Substitutions in a minibinder against cold shock protein CapB

The binder covers a face of the bacterial cold shock protein CapB where beta strands display aromatic side chains, bordered by loops rich in charged residues.

Target sequence: MDERETGVVKWFNDKKGYGFISRESGKDIFVHYSAIASEGFRSLKEGDRVEFSVKSDDKGQAAADVRKL

Starting 76-residue minibinder: SGELDEEEERRLAEEFRERAREHGFDLDEFAERLDEEEPSSPREQALRAAFEMFKEGESLEEKRMGMELFIQYLQP

The predicted pose of the binder on its target:
């Protein structure tokens, strides 16, 4: 199973569908709305607490399987 | 006060351009491409997001956060 982290949404643009999550340790991480695990609205707002996995590769680092807490 | 000062905003934009150029990145050229290109990678998506955070920030602190995130994602 993928290791999960928790964090707080630092900033999110609803119209563009992306933003950043502040982590307890480590650098802030990018999140795209398509990574939000939701049936309905795939949107976040500043201050939301979230759980997520980190995907890293040669093309960058991004949050995956993001869920609101 | 926490209100935006046009002169300080201009100075921050100059710092951003300078720091991006230190990493071999032309920020003005990037800004021109935003309307014409679809992002192809998580890194490009993150760079675009950080740039928008800088542009849309309502305080110097918020704009500086966008700049710092942009520079973070420019680095390997």

The binder's third helix lies across the target's W11, Y18, F20 and F30, while its fourth reaches the target's K10, F20, K27 and D28. Every structure and every effect on binding described here comes from computation, not measurement. Each variant alters only the binder and is compared with the parent sequence, the best design up to that point.

1. What follows from changing P to I at position 42 and P to Q at position 76? Prediction: The predicted affinity is higher. In helix 3, P42 only grazed the target, whereas I42 rests against the target's K55 to D57 and G60 to A62, with a backbone hydrogen bond to D57. Terminal Q76 makes little contact, so I42 is the likelier contributor, though neither is tested alone. The binder's R43 trades its backbone bond to target K59 for packing. Both substitutions enter the parent sequence.

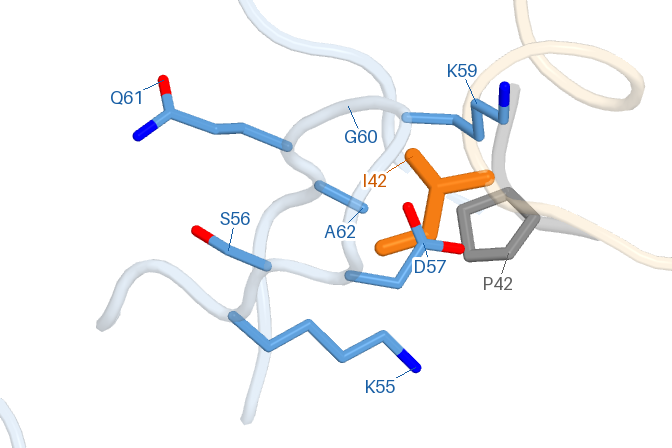
P to I at position 42, with the old side chain gray, the new one orange, and target residues including K55, D57 and Q61 blue. In every panel, a dashed line is a polar contact in that particular model; the text follows the consensus of the predictions, so the two can differ.

2. How does the design fare with I to T at position 42 and Y to Q at position 73? Prediction: It is expected to be a much weaker binder. The smaller T42 keeps only the target's Q61 and A62 as partners. In helix 4, Q73 still meets target F20 but lacks the tyrosine's hydrogen bonds to the target backbone at F30 and Q61. Either loss could be responsible, and neither substitution is kept.

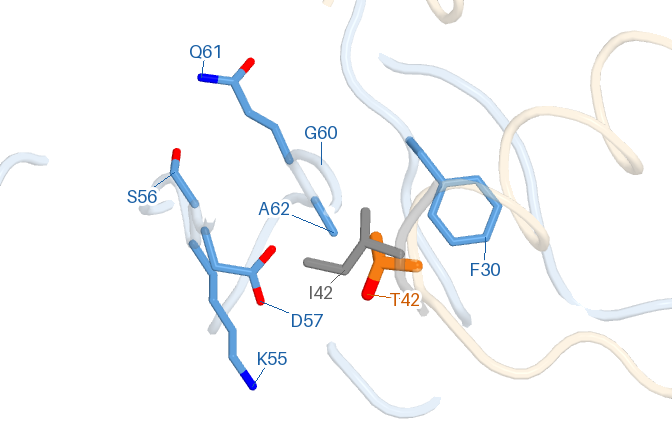
I to T at position 42, beside target K55, D57, Q61 and A62.

3. What about E to D at position 52 with M to A at position 65? Prediction: A stronger binder is expected. In the parent sequence, E52 leans on target Y18. The shorter D52 hydrogen-bonds to it, packs against the target's W11 and K16, and forms a salt bridge with that lysine. A better-placed carboxylate plausibly outweighs the packing on target K10 that A65 largely gives up. Both substitutions are carried forward.

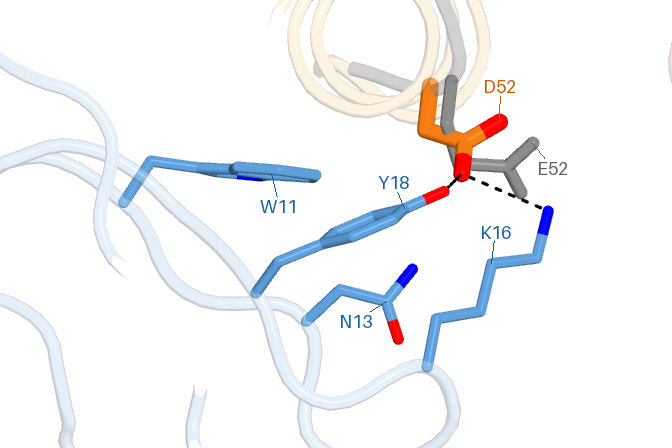
E to D at position 52, among target W11, N13, K16 and Y18.

4. What happens with R to E at position 48 and L to F at position 69? Prediction: Modelled affinity is far lower, and the parent sequence stays. E48 adds a hydrogen bond to target Y18, and F69 reaches the target's K10 as well as F20 and D28. However, binder M53 loses target K10, and binder I42 loses its bond to target D57. The bulkier ring may displace its neighbours, although the charge reversal could also matter.

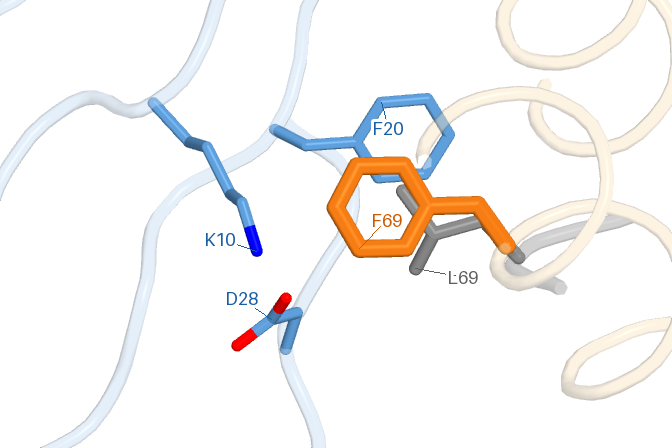
L to F at position 69, with target K10, F20 and D28.

5. What comes of A to P at position 50 and L to I at position 69? Prediction: This should be a much weaker binder by the computation, and it is dropped. A50 and L69 both lay against target F20, but the variant cannot be placed reliably, so its contacts are unknown. Proline lacks the amide hydrogen a helix relies on, making disruption within helix 3 a reasonable guess.

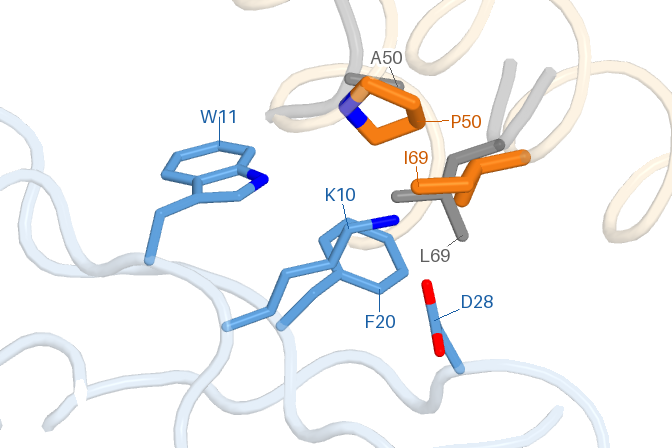
A to P at position 50 and L to I at position 69, near target W11, F20 and D28.

6. And S to T at position 40 with E to Q at position 62? Prediction: Computed affinity is essentially unchanged. Loop position 40 has no lasting contact with the target either way. Q62 removes a negative charge near target E46 but only brushes the surface, perhaps too peripherally to matter. The parent sequence is retained.

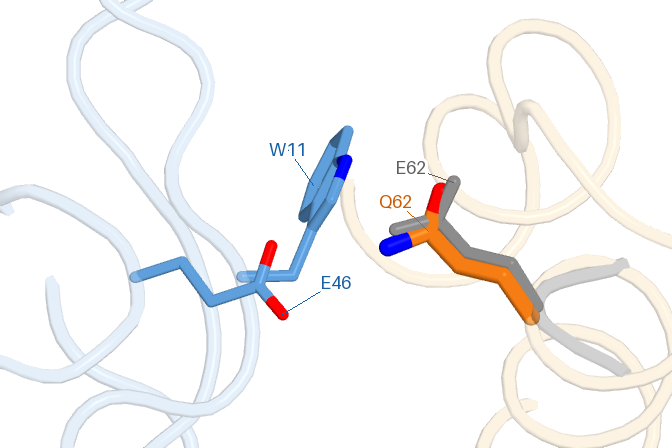
E to Q at position 62, with target W11 and E46.

7. How do A to I at position 49 and E to F at position 56 play out? Prediction: The predicted affinity is much lower, so neither stays. A49 sat among the target's Y18, F20 and F30, and E56 hydrogen-bonded to target N13. No trustworthy arrangement emerges for the variant, leaving crowding of the rings by isoleucine as a conjecture.

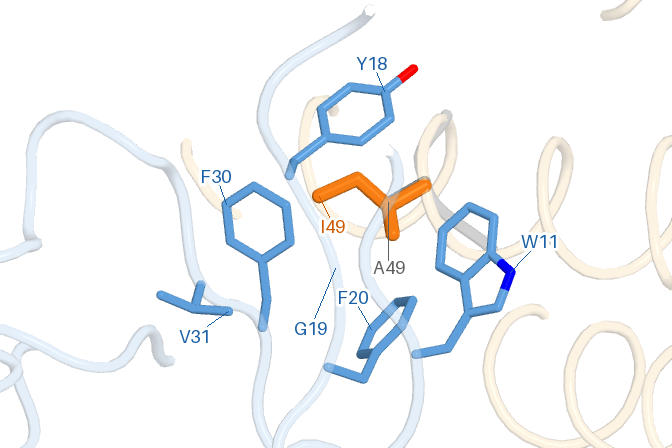
A to I at position 49, overlaid on the parent sequence's pose, with target Y18, F20 and F30.

8. What is the effect of I to K at position 42 and R to Y at position 43? Prediction: A weaker binder is expected, and the pair is set aside. Y43 rests on target K59 as the arginine did. K42, however, leaves the isoleucine's site and merely skims the target's F30, H32 and S34, suggesting that a flexible, charged side chain is a poor replacement there.

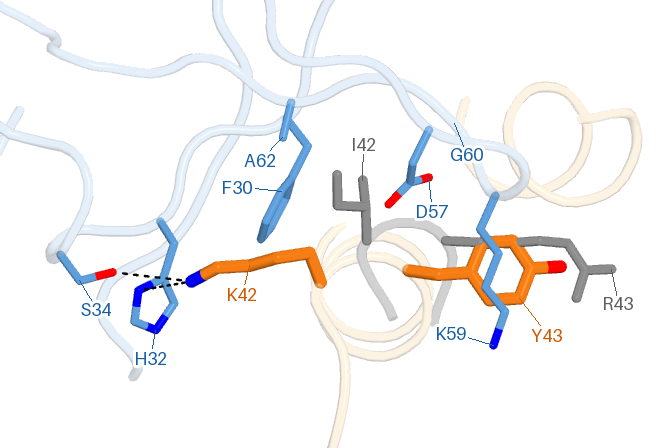
I to K at position 42 and R to Y at position 43, with target F30, H32, S34 and K59.

9. Where do A to S at position 46 and D to H at position 52 lead? Prediction: To far lower predicted affinity. H52 keeps the hydrogen bond to target Y18 but loses the salt bridge to target K16 and the packing on target W11. S46 still touches target F30, where a hydroxyl may be less welcome than a plain methyl. The binder's Q72 and Y73 also lose bonds to the target backbone. The parent sequence stands.

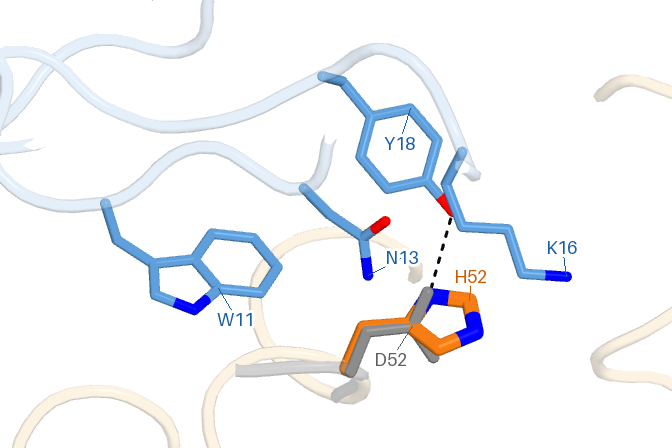
D to H at position 52, beside target W11, K16 and Y18.

10. What of Q to D at position 45 and Y to M at position 73? Prediction: Modelled affinity is lower, and both are discarded. Position 45 stays against target F30. M73, lacking the ring and hydroxyl, scarcely reaches the target's F20 and loses the bonds to its backbone at F30 and Q61. Binder Q72 also loses its bond to target D28. Both replacements of Y73 thus suggest that the tyrosine matters, though neither isolates it.

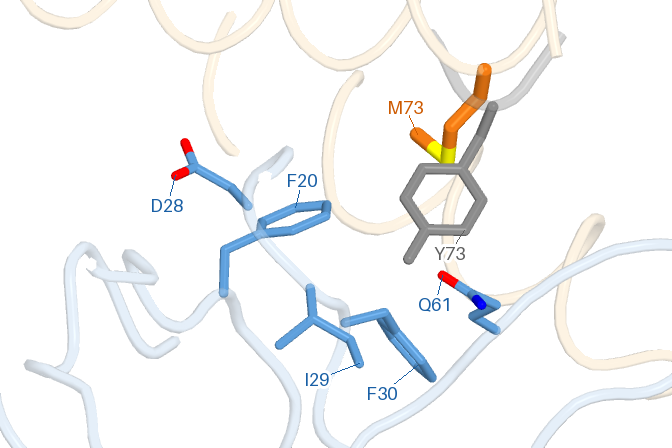
Y to M at position 73, with target F20, D28, F30 and Q61.

11. What if A to I at position 49 comes with E to Q at position 62? Prediction: The variant is expected to be a far weaker binder and is not adopted. I49 meets the same rings as alanine, but binder R48 loses target Y18 and binder E56 loses its bond to target N13. Since Q62 appeared harmless in variant 6, extra bulk at position 49 is the probable cause.

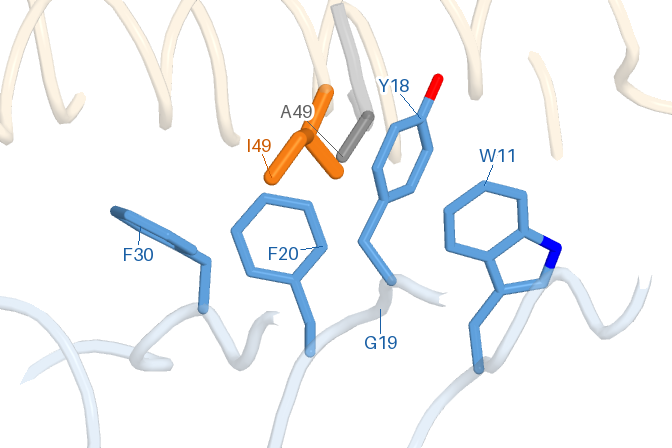
A to I at position 49, among target Y18, F20 and F30.

12. How about Q to L at position 45 and E to D at position 56? Prediction: The predicted affinity is about the same, leaving the parent sequence in place. L45 adds target Y18 to its contact with target F30. Meanwhile, D56 gives up the hydrogen bond to target N13, and binder I42 loses the target's S56 and D57. Gains and losses may cancel.

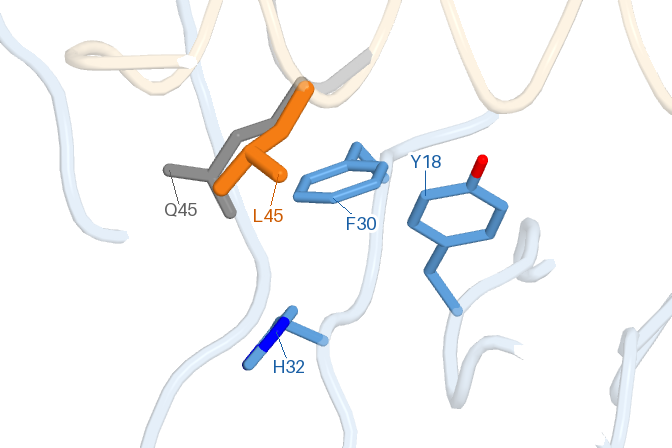
Q to L at position 45, near target Y18, F30 and H32.

13. What results from E to R at position 56 and L to I at position 69? Prediction: Computed affinity is higher, and both join the parent sequence. Like leucine, I69 lies against the target's F20 and D28. R56 hardly touches target N13, which now hydrogen-bonds to binder D52, while D52 loses its salt bridge to target K16. These contacts do not clearly explain the gain, but the result points to proline as the problem in variant 5.

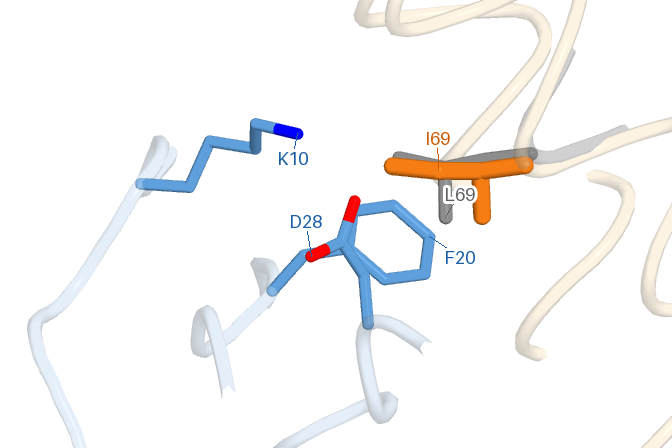
L to I at position 69, beside target K10, F20 and D28.

14. What happens with M to E at position 53 and I to L at position 69? Prediction: A much weaker binder is expected, and neither is kept. M53 spanned the target's K10 and W11, whereas E53 holds only W11. L69 adds contact with that tryptophan, but binder D52 stops packing on it, and binder A50 loses target F20. Leucine served in earlier parent sequences, so replacing nonpolar methionine with a charge is probably the main cost.

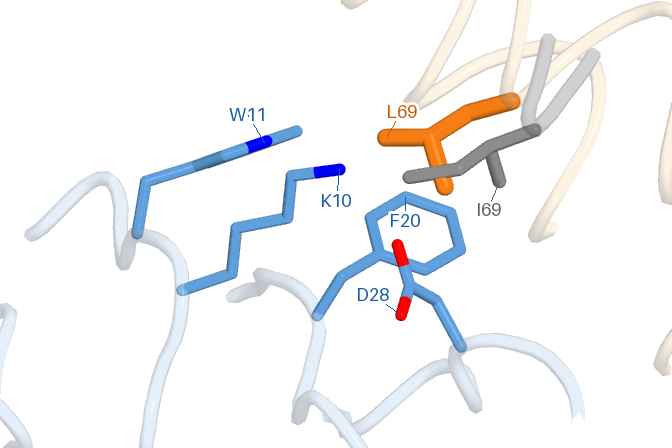
I to L at position 69, with target K10, W11, F20 and D28.

15. How does the design respond to R to H at position 43 and R to Q at position 56? Prediction: Its predicted affinity is lower, so the parent sequence holds. H43 still rests on target K59. Q56 takes over the bond to target N13 from binder D52, which regains its salt bridge with target K16. The contacts offer no clear reason for the decline.

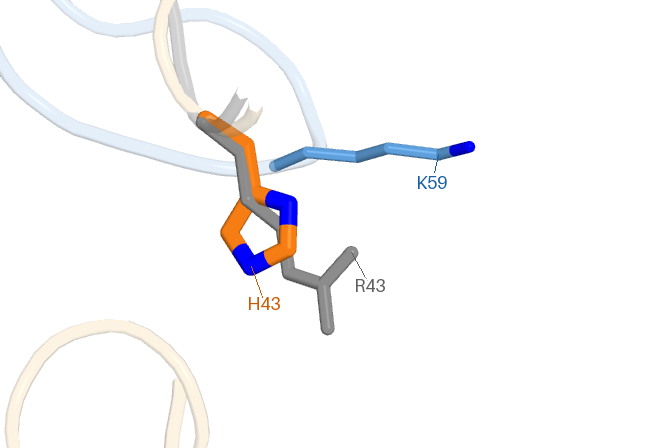
R to H at position 43, next to target K59.

16. What follows from Q to W at position 45 and A to W at position 49? Prediction: Modelled affinity is far lower, and the pair is rejected. Both original residues lay against target F30, and the variant has no dependable placement. As with isoleucine at position 49, there is probably too little room, though the two tryptophans cannot be judged separately.

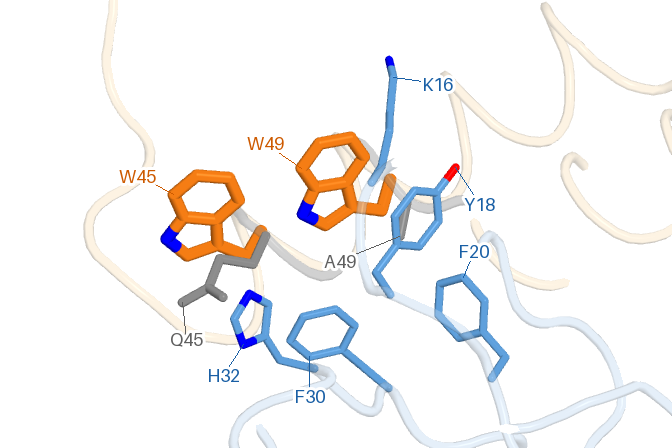
Q to W at position 45 and A to W at position 49, with target Y18, F20 and F30.

The best design overall is variant 13, which carries I42, D52, R56, A65, I69 and Q76. Its interface is confidently modelled, and it is expected to be a much stronger binder than the starting design.

Final sequence: SGELDEEEERRLAEEFRERAREHGFDLDEFAERLDEEEPSSIREQALRAAFDMFKRGESLEEKRAGMEIFIQYLQQ

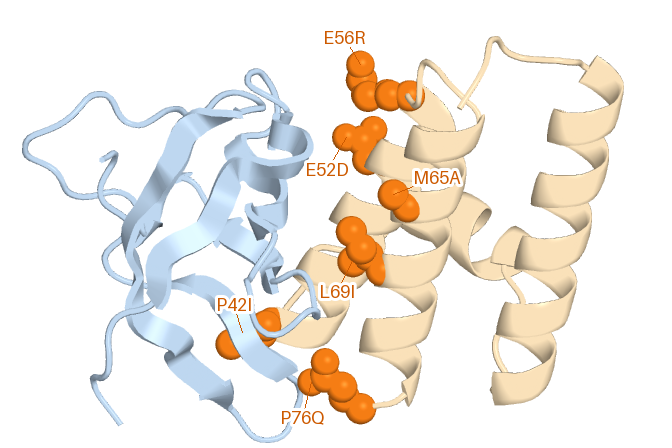
The final complex, with the target pale blue, the binder pale orange, and side chains that differ from the start as orange spheres.

The predictions favor a binder whose third helix lies close to CapB's aromatic face, with small A46, A49 and A50 against the rings. Around them, they favor nonpolar side chains: I42 beside the target's K55 and G60 to A62, M53 on its K10 and W11, and I69 on its F20. Polar groups complete the fit, with binder D52 bonding to target N13 and Y18, and binder Q72 and Y73 to the target backbone. Arginines at binder positions 43 and 56 are favored together, for unclear reasons. Although the substitutions come in pairs, the predictions argue against bulk at binder position 49, proline at 50, a negative charge at 53, polar replacements for I42, and giving up Y73.